# Designing an antibody against glutaredoxin

The target is glutaredoxin, a small redox protein, and the binder is an antibody Fv. All structures and binding effects here are computed predictions, and none has been measured.

Target sequence: MKAVVYSRDNCQWCDRVRQLFKSVDIKYIEYKYGVDYTKQEFQQEFGCDATFPQIQIDNKHIGGCKDTLHYLKTKNLI

Starting design: VH: EVQLVESGGGLVQPGGSLRLSCATSGYTRLIYAIHWVRQAPGKGLEWVASIEVKKGITNYNQRFKGRFTISLDKSKRTAYLQMNSLRAEDTAVYYCASENLTGMEYWGQGTLVTVSS VL: DIQMTQSPSSLSASVGDRVTITCRASQSVNDEDIDGLHWYQQKPGKAPKVLISYADDLQSGVPSRFSGSGSGTDFTLTISSLQPEDFATYYCQHSYGGRATFGQGTKVEIK

This is the structural model for those sequences.
């Protein structure tokens, strides 16, 4: 199981997702706003109202931090 | 699941000190932070302090003006609350609680601290 | 820190009644469309138990008669049909980056 995290600086939910993935041994690649992508690219990919973070697991878009928590619960990984 | 056990409570005179311990066991990998929360007799819950398990970042309720210090010994899986300059109003049951993904999910049974002459 | 004010401070109700408890934050607790607001139940002599996380997520093993709603500054815990075992004190709690703040609590007594 591999994840991708689209994050920004000063983001408590980004930190929660990083710690969640480390705690359950899910490897992830992280792309940071302002370093790896622009606001326009983020909104084009995830929508104009998209929030941080955005998570993909095994090439499926899961959503934000709360959505990731629910997804992992349904998979019995937490 | 996680289990927490507090210890170190007791009777102490005003101006005295105590160190509380919170031993954790079970599946502790999901713990984001350990908290101390107190409850005076007949009163509500009051958050005291926290420590993030991985980063060691500490946070304190400003009402205690640095009289209390939280720490964590990862090798013993034990958090501590050092309480100094104790006052009568510090009399309470002190809980430790583990914060995970859904809030403070696991709590200990509490340890009573009584500050009285 | 954000202050949390619960209303009412206490209430008496009959078994079967619908009970509503409110929690108001001194400023918005919404961050990136997530409300870091949780509800706890505490029975006399026991440690608190988390009922609802993130405003509306019912925890496993919690009866479906409990529900949470609201966003931003105003939150509600609802018990749709009060049962004898629901006699307890209820707390809302805001968390942010390892910090926490509890409301003053609401004591629910059964007539």

Numbering runs sequentially along each chain, rather than by an antibody convention. Binder residues are labelled heavy-chain or light-chain; all others belong to the target.

The starting design sits mainly against target helices. Its heavy chain lies along the stretch from Asp15 to Asp25, with heavy-chain Glu99 pairing with Arg16 and heavy-chain Leu101 reaching Leu20, Leu69 and Ile78. The light chain surrounds Trp13 and extends to Arg8, Lys66 and His70. Each round mutates the template, meaning the best design so far.

## Round 1

Heavy-chain lysine 54 to alanine, with heavy-chain glycine 103 to phenylalanine, is predicted to weaken binding greatly. The lysine only grazes Gln19, Lys22 and Ser23, and the glycine has no lasting target contact. The variant cannot be placed reliably, and these sparse contacts do not explain why.

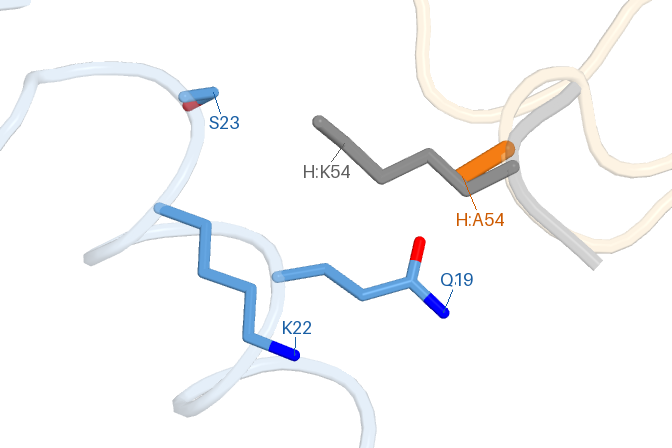
Heavy-chain lysine 54 to alanine near Gln19, Lys22 and Ser23, with the old side chain gray, the new one orange and target residues blue. In every panel, a dashed line is a polar contact in that particular model; some don't hold up in repeat predictions, and the text doesn't count them.

## Round 2

Light-chain aspartate 31 to tyrosine and light-chain tyrosine 54 to histidine are together predicted to be very harmful. In the template, the aspartate hydrogen-bonds to Gln12 and, through its backbone, to Trp13. The tyrosine rests against Trp13, Lys66 and Leu69, a surface that histidine might cover less well. No dependable pose emerges, and either mutation could be responsible.

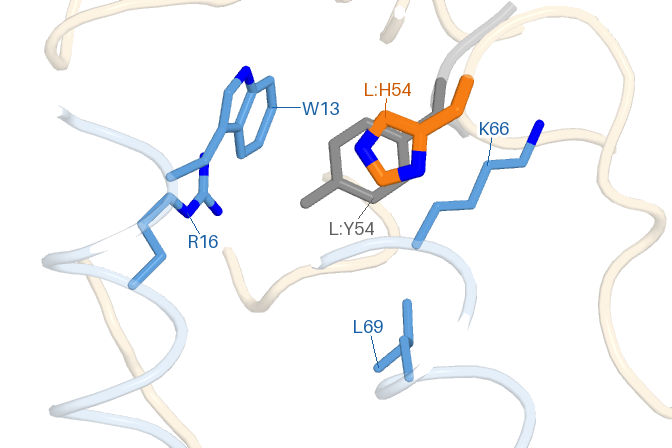
Light-chain tyrosine 54 to histidine, with Trp13, Arg16, Lys66 and Leu69.

## Round 3

With light-chain glutamate 32 to asparagine and light-chain tyrosine 96 to arginine, the design is predicted to bind far more weakly. The glutamate forms a salt bridge with Arg8, hydrogen-bonds to the Phe52 backbone and lies against Trp13, Thr51 and Phe52. The tyrosine merely brushes Gln12. The new pose is uncertain, but removing an acid and adding a base plausibly suits this arginine-bearing surface poorly.

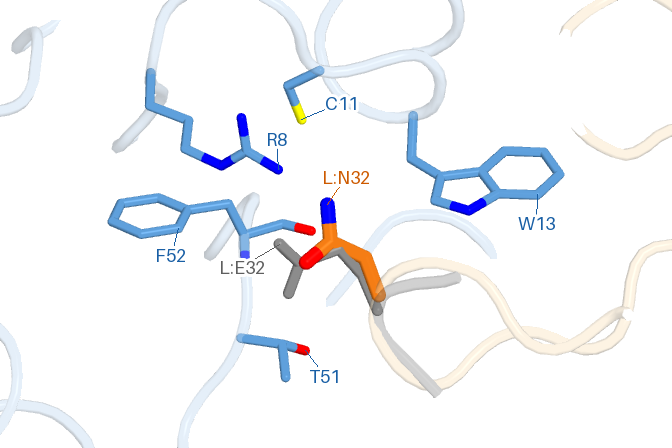
Light-chain glutamate 32 to asparagine, with Arg8, Trp13, Thr51 and Phe52.

## Round 4

Heavy-chain arginine 29 to leucine is predicted to be very harmful on its own. The arginine makes hydrogen bonds with Ser23 and a salt bridge with Asp25. Leucine's side chain can do neither, and the variant has no reliable pose. This position may prefer a polar residue.

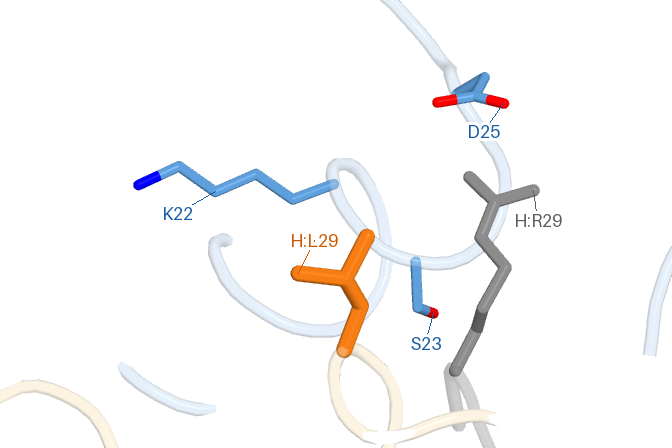
Heavy-chain arginine 29 to leucine, with Lys22, Ser23 and Asp25.

## Round 5

Combining heavy-chain tyrosine 32 to glutamine with heavy-chain leucine 101 to valine is predicted to weaken binding. Glutamine keeps the ring's contact with Gln19 but loses Arg16. Valine still meets Leu20 and Leu69 but exchanges Ile78 for Arg16. Heavy-chain Arg29 also loses its hydrogen bonds to Ser23, so the smaller side chains may seat the heavy chain less well. The starting design remains the template.

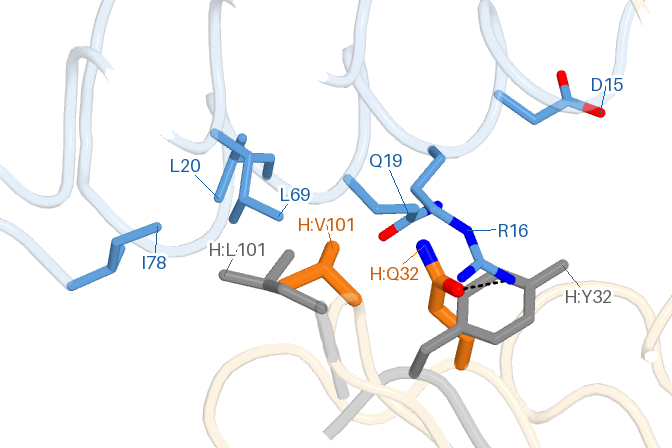
Heavy-chain leucine 101 to valine and tyrosine 32 to glutamine, with Arg16, Gln19, Leu20, Leu69 and Ile78.

## Round 6

Light-chain serine 95 to glutamate, with light-chain glycine 97 to asparagine, is predicted to strengthen binding. The serine makes no consistent target contact, whereas the longer, negative glutamate forms a salt bridge with Arg16. Asparagine retains glycine's backbone hydrogen bond to Gln12 and adds packing there. Light-chain Tyr54 also gains a hydrogen bond to Arg16. Better pairing of that arginine is a plausible explanation, though neither mutation is tested alone. Both enter the template.

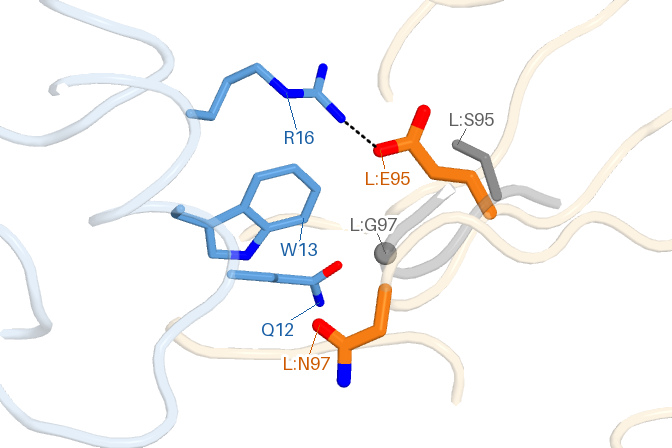
Light-chain glycine 97 to asparagine and serine 95 to glutamate, with Gln12, Trp13 and Arg16.

## Round 7

Changing light-chain aspartate 57 to leucine is predicted to weaken binding sharply. The aspartate has a salt bridge with Lys66 and a hydrogen bond to His70, while leucine simply leans on Lys66. Extra packing appears elsewhere, but apparently does not make up for the lost polar interactions.

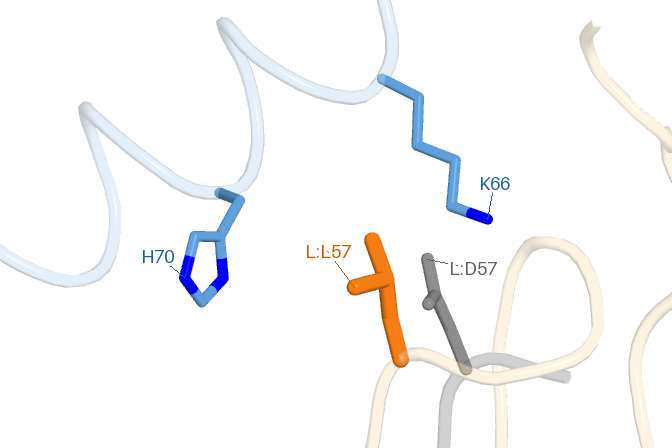
Light-chain aspartate 57 to leucine, with Lys66 and His70.

## Round 8

The pairing of light-chain isoleucine 34 to phenylalanine and light-chain tyrosine 96 to asparagine is predicted to be highly harmful. The isoleucine fits against Trp13 and Lys66, while the tyrosine hardly reaches Gln12. A rigid ring might crowd the isoleucine's site, but with no trustworthy pose and both mutations present, that is conjecture.

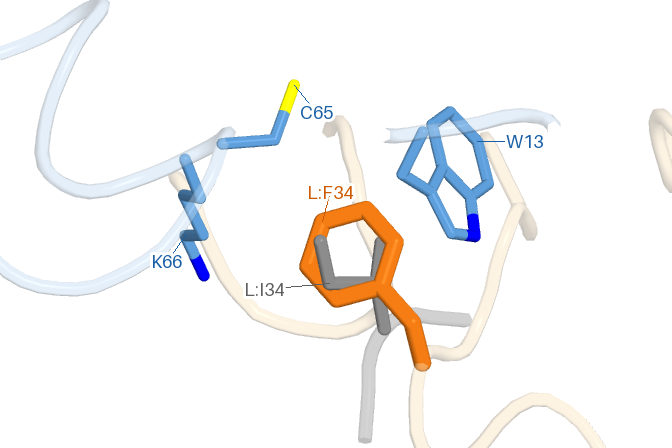
Light-chain isoleucine 34 to phenylalanine, with Trp13, Cys65 and Lys66.

## Round 9

Heavy-chain arginine 29 to aspartate, with light-chain asparagine 97 to glycine, is predicted to be harmless, leaving binding about the same. Aspartate keeps a backbone hydrogen bond to Ser23 but gives up the Asp25 salt bridge. Glycine keeps the backbone bond to Gln12 without the packing. Considered with round 4, this suggests that polarity matters more than positive charge at heavy-chain 29, although the two mutations could offset each other. The template is unchanged.

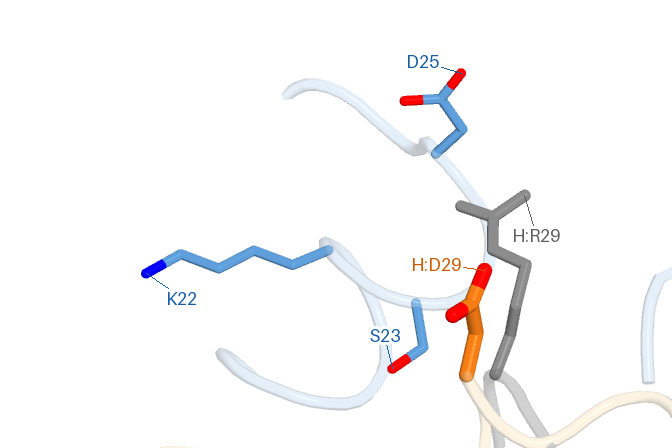
Heavy-chain arginine 29 to aspartate, with Lys22, Ser23 and Asp25.

## Round 10

With heavy-chain leucine 101 to glutamate, the design is predicted to bind more tightly. Leucine in this template touches Leu69 and Ile78, and glutamate reaches Leu20 as well. An acid is a surprising fit among hydrophobic residues, and it forms no salt bridge. Its methylene groups may supply the packing while its charge suits the basic surroundings. Heavy-chain Leu30 gains contact with Ser23, and heavy-chain Arg29 loses its bridge to Asp25. The glutamate is carried forward.

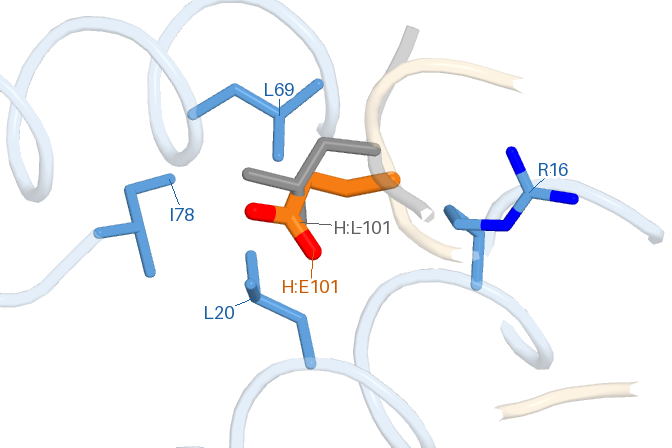
Heavy-chain leucine 101 to glutamate, with Arg16, Leu20, Leu69 and Ile78.

## Round 11

Light-chain glycine 36 to methionine, alongside light-chain aspartate 57 to leucine, is predicted to weaken binding severely. The glycine sits at the edge of Trp13, and the aspartate now touches and hydrogen-bonds to His70. The variant's placement is unreliable. Since the leucine alone fares badly in round 7, little can be concluded about the methionine.

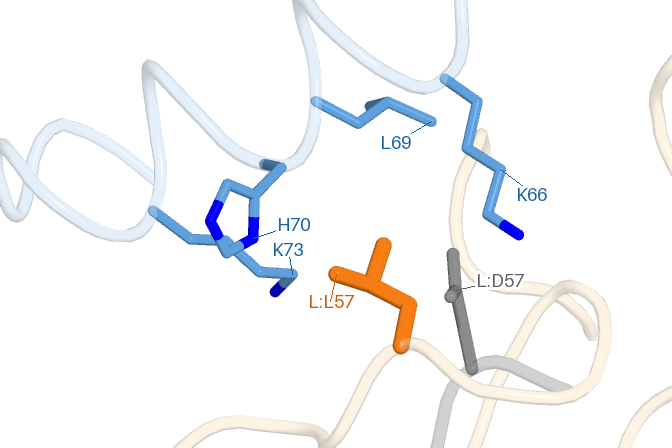
Light-chain aspartate 57 to leucine, with Lys66, Leu69, His70 and Lys73.

## Round 12

Heavy-chain tyrosine 32 to phenylalanine and heavy-chain valine 53 to threonine are jointly predicted to be helpful. Phenylalanine preserves the ring's contacts with Arg16 and Gln19 and adds Leu20, perhaps because a ring without a hydroxyl settles more easily beside leucine. Neither valine nor threonine engages the target consistently, though an indirect effect is possible. Both mutations join the template.

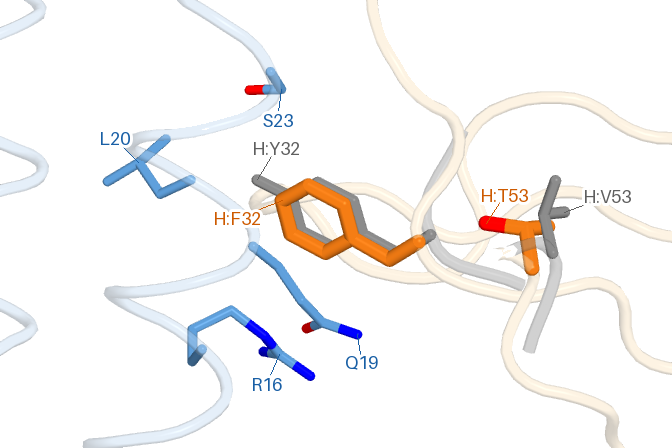
Heavy-chain tyrosine 32 to phenylalanine and valine 53 to threonine, with Arg16, Gln19, Leu20 and Ser23.

## Round 13

A variant carrying light-chain isoleucine 34 to tyrosine and light-chain aspartate 56 to tyrosine is predicted to bind much more weakly. The isoleucine nestles against Trp13, Cys65 and Lys66, and the aspartate forms a salt bridge with Lys66. No credible pose is found. Crowding, the loss of charge pairing, or both could account for this.

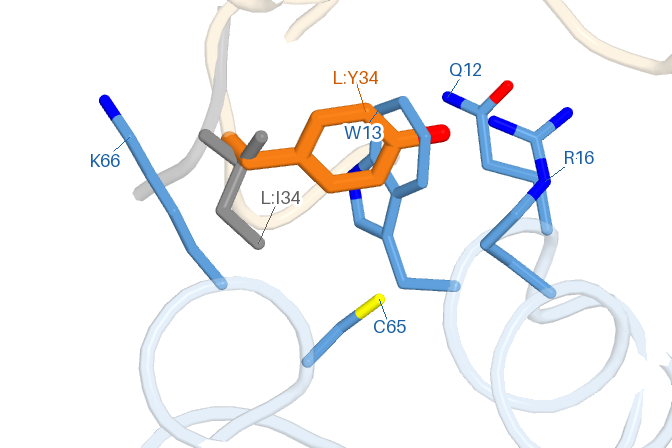
Light-chain isoleucine 34 to tyrosine, laid onto the template's pose, with Trp13, Cys65 and Lys66.

## Round 14

Heavy-chain phenylalanine 32 to tyrosine, with light-chain asparagine 97 to glycine, is predicted to be harmful. Tyrosine holds Arg16 and Gln19 but loses Leu20, while glycine keeps the backbone bond to Gln12. This mirrors round 12 and supports a preference for phenylalanine, although the glycine may contribute. The template stays.

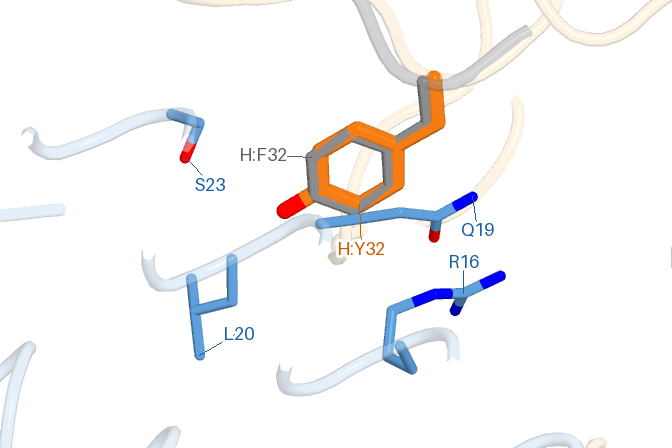
Heavy-chain phenylalanine 32 to tyrosine, with Arg16, Gln19, Leu20 and Ser23.

## Round 15

Light-chain isoleucine 34 to leucine is predicted to weaken binding greatly. Both isomers contact Trp13, Cys65 and Lys66, but their neighbours shift. Light-chain Asp33 gains hydrogen bonds to the Cys65 and Lys66 backbone, while light-chain Tyr54 loses Lys66 and light-chain Asp57 loses packing against His70. Isoleucine's branching close to the backbone may help position this region, which would also fit the aromatic variants.

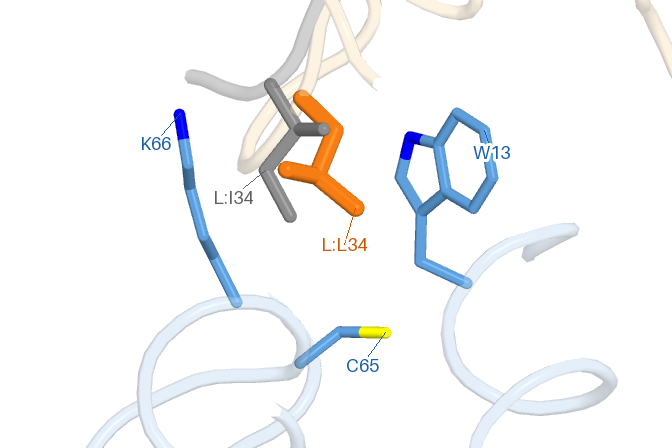
Light-chain isoleucine 34 to leucine, with Trp13, Cys65 and Lys66.

## Round 16

Together, heavy-chain leucine 30 to methionine and light-chain asparagine 97 to threonine are predicted to be very harmful. The leucine rests on Ser23, and the asparagine bonds to Gln12 through its backbone. The variant has no well-defined pose, and these modest contacts do not explain so large an effect.

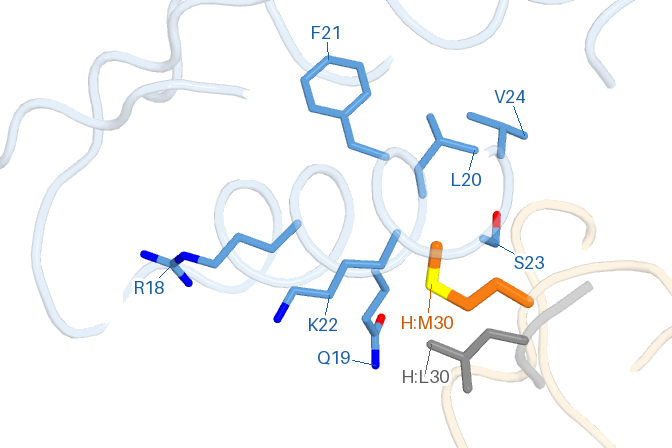
Heavy-chain leucine 30 to methionine, laid onto the template's pose, with Gln19, Leu20, Lys22, Ser23 and Val24.

## Round 17

With light-chain aspartate 57 to methionine and light-chain tyrosine 96 to aspartate, the antibody is predicted to bind far more weakly. Methionine spreads across Lys66, Leu69 and His70 but lacks the hydrogen bond to His70. The new aspartate hydrogen-bonds to Gln12, while heavy-chain Phe32 loses Leu20. As in round 7, added packing seems a poor substitute for the acid, though either mutation may contribute.

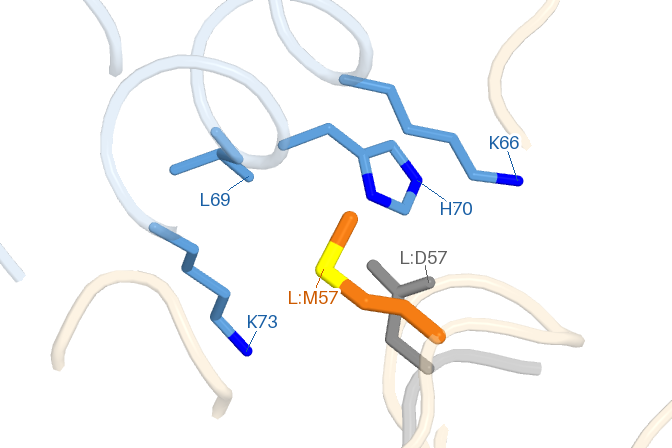
Light-chain aspartate 57 to methionine, with Lys66, Leu69, His70 and Lys73.

## Round 18

Light-chain aspartate 57 to asparagine, with light-chain tyrosine 96 to serine, is predicted to be strongly harmful. The aspartate bonds to His70, the tyrosine only skims Gln12, and the variant cannot be positioned with confidence. Asparagine keeps aspartate's shape without its charge, hinting that charge matters near Lys66 and Lys73. Losing the tyrosine could also be the cause.

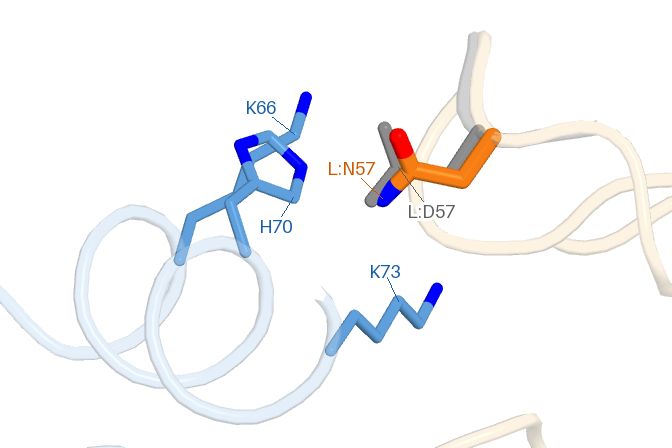
Light-chain aspartate 57 to asparagine, laid onto the template's pose, with Lys66, His70 and Lys73.

## The final design and what the target wants

The best design is the template from round 12. It carries heavy-chain Phe32, Thr53 and Glu101, and light-chain Glu95 and Asn97. Its interface is modelled with confidence, and it is predicted to bind far more tightly than the starting design.

Final design: VH: EVQLVESGGGLVQPGGSLRLSCATSGYTRLIFAIHWVRQAPGKGLEWVASIETKKGITNYNQRFKGRFTISLDKSKRTAYLQMNSLRAEDTAVYYCASENETGMEYWGQGTLVTVSS VL: DIQMTQSPSSLSASVGDRVTITCRASQSVNDEDIDGLHWYQQKPGKAPKVLISYADDLQSGVPSRFSGSGSGTDFTLTISSLQPEDFATYYCQHEYNGRATFGQGTKVEIK

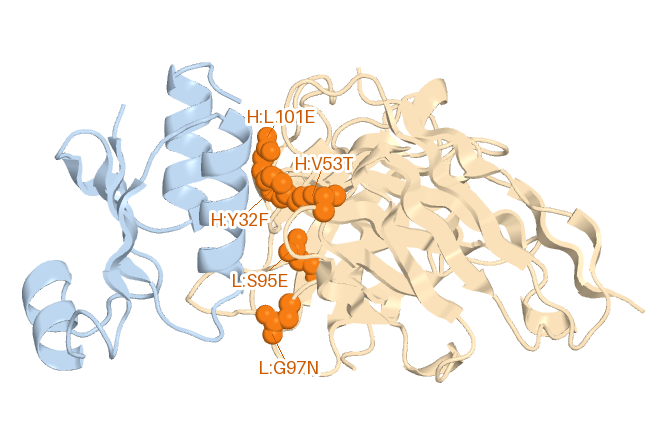
The final complex, with the target pale blue, the binder pale orange and side chains that differ from the start as orange spheres.

The predictions favor acids facing the target's basic residues. Heavy-chain Glu99 and light-chain Glu95 pair with Arg16, light-chain Glu32 with Arg8, and light-chain Asp56 with Lys66. Light-chain Asp57 hydrogen-bonds to His70, and light-chain Asp31 to Gln12.

Among these polar contacts, they favor closely fitted packing. Light-chain Ile34 and Tyr54 cover Trp13 and Lys66. At heavy-chain 32, phenylalanine appears to suit Arg16, Gln19 and Leu20, while glutamate is preferred to leucine at heavy-chain 101, against Leu20, Leu69 and Ile78. Heavy-chain 29, beside Ser23, seems to need a polar side chain.

The predictions argue against leucine at heavy-chain 29, light-chain 34 or light-chain 57, each harmful in the model as a single mutation. Evidence against aromatic rings at light-chain 34, other neutral residues at light-chain 57 and replacing light-chain Tyr96 is less direct, since it comes only from paired mutations.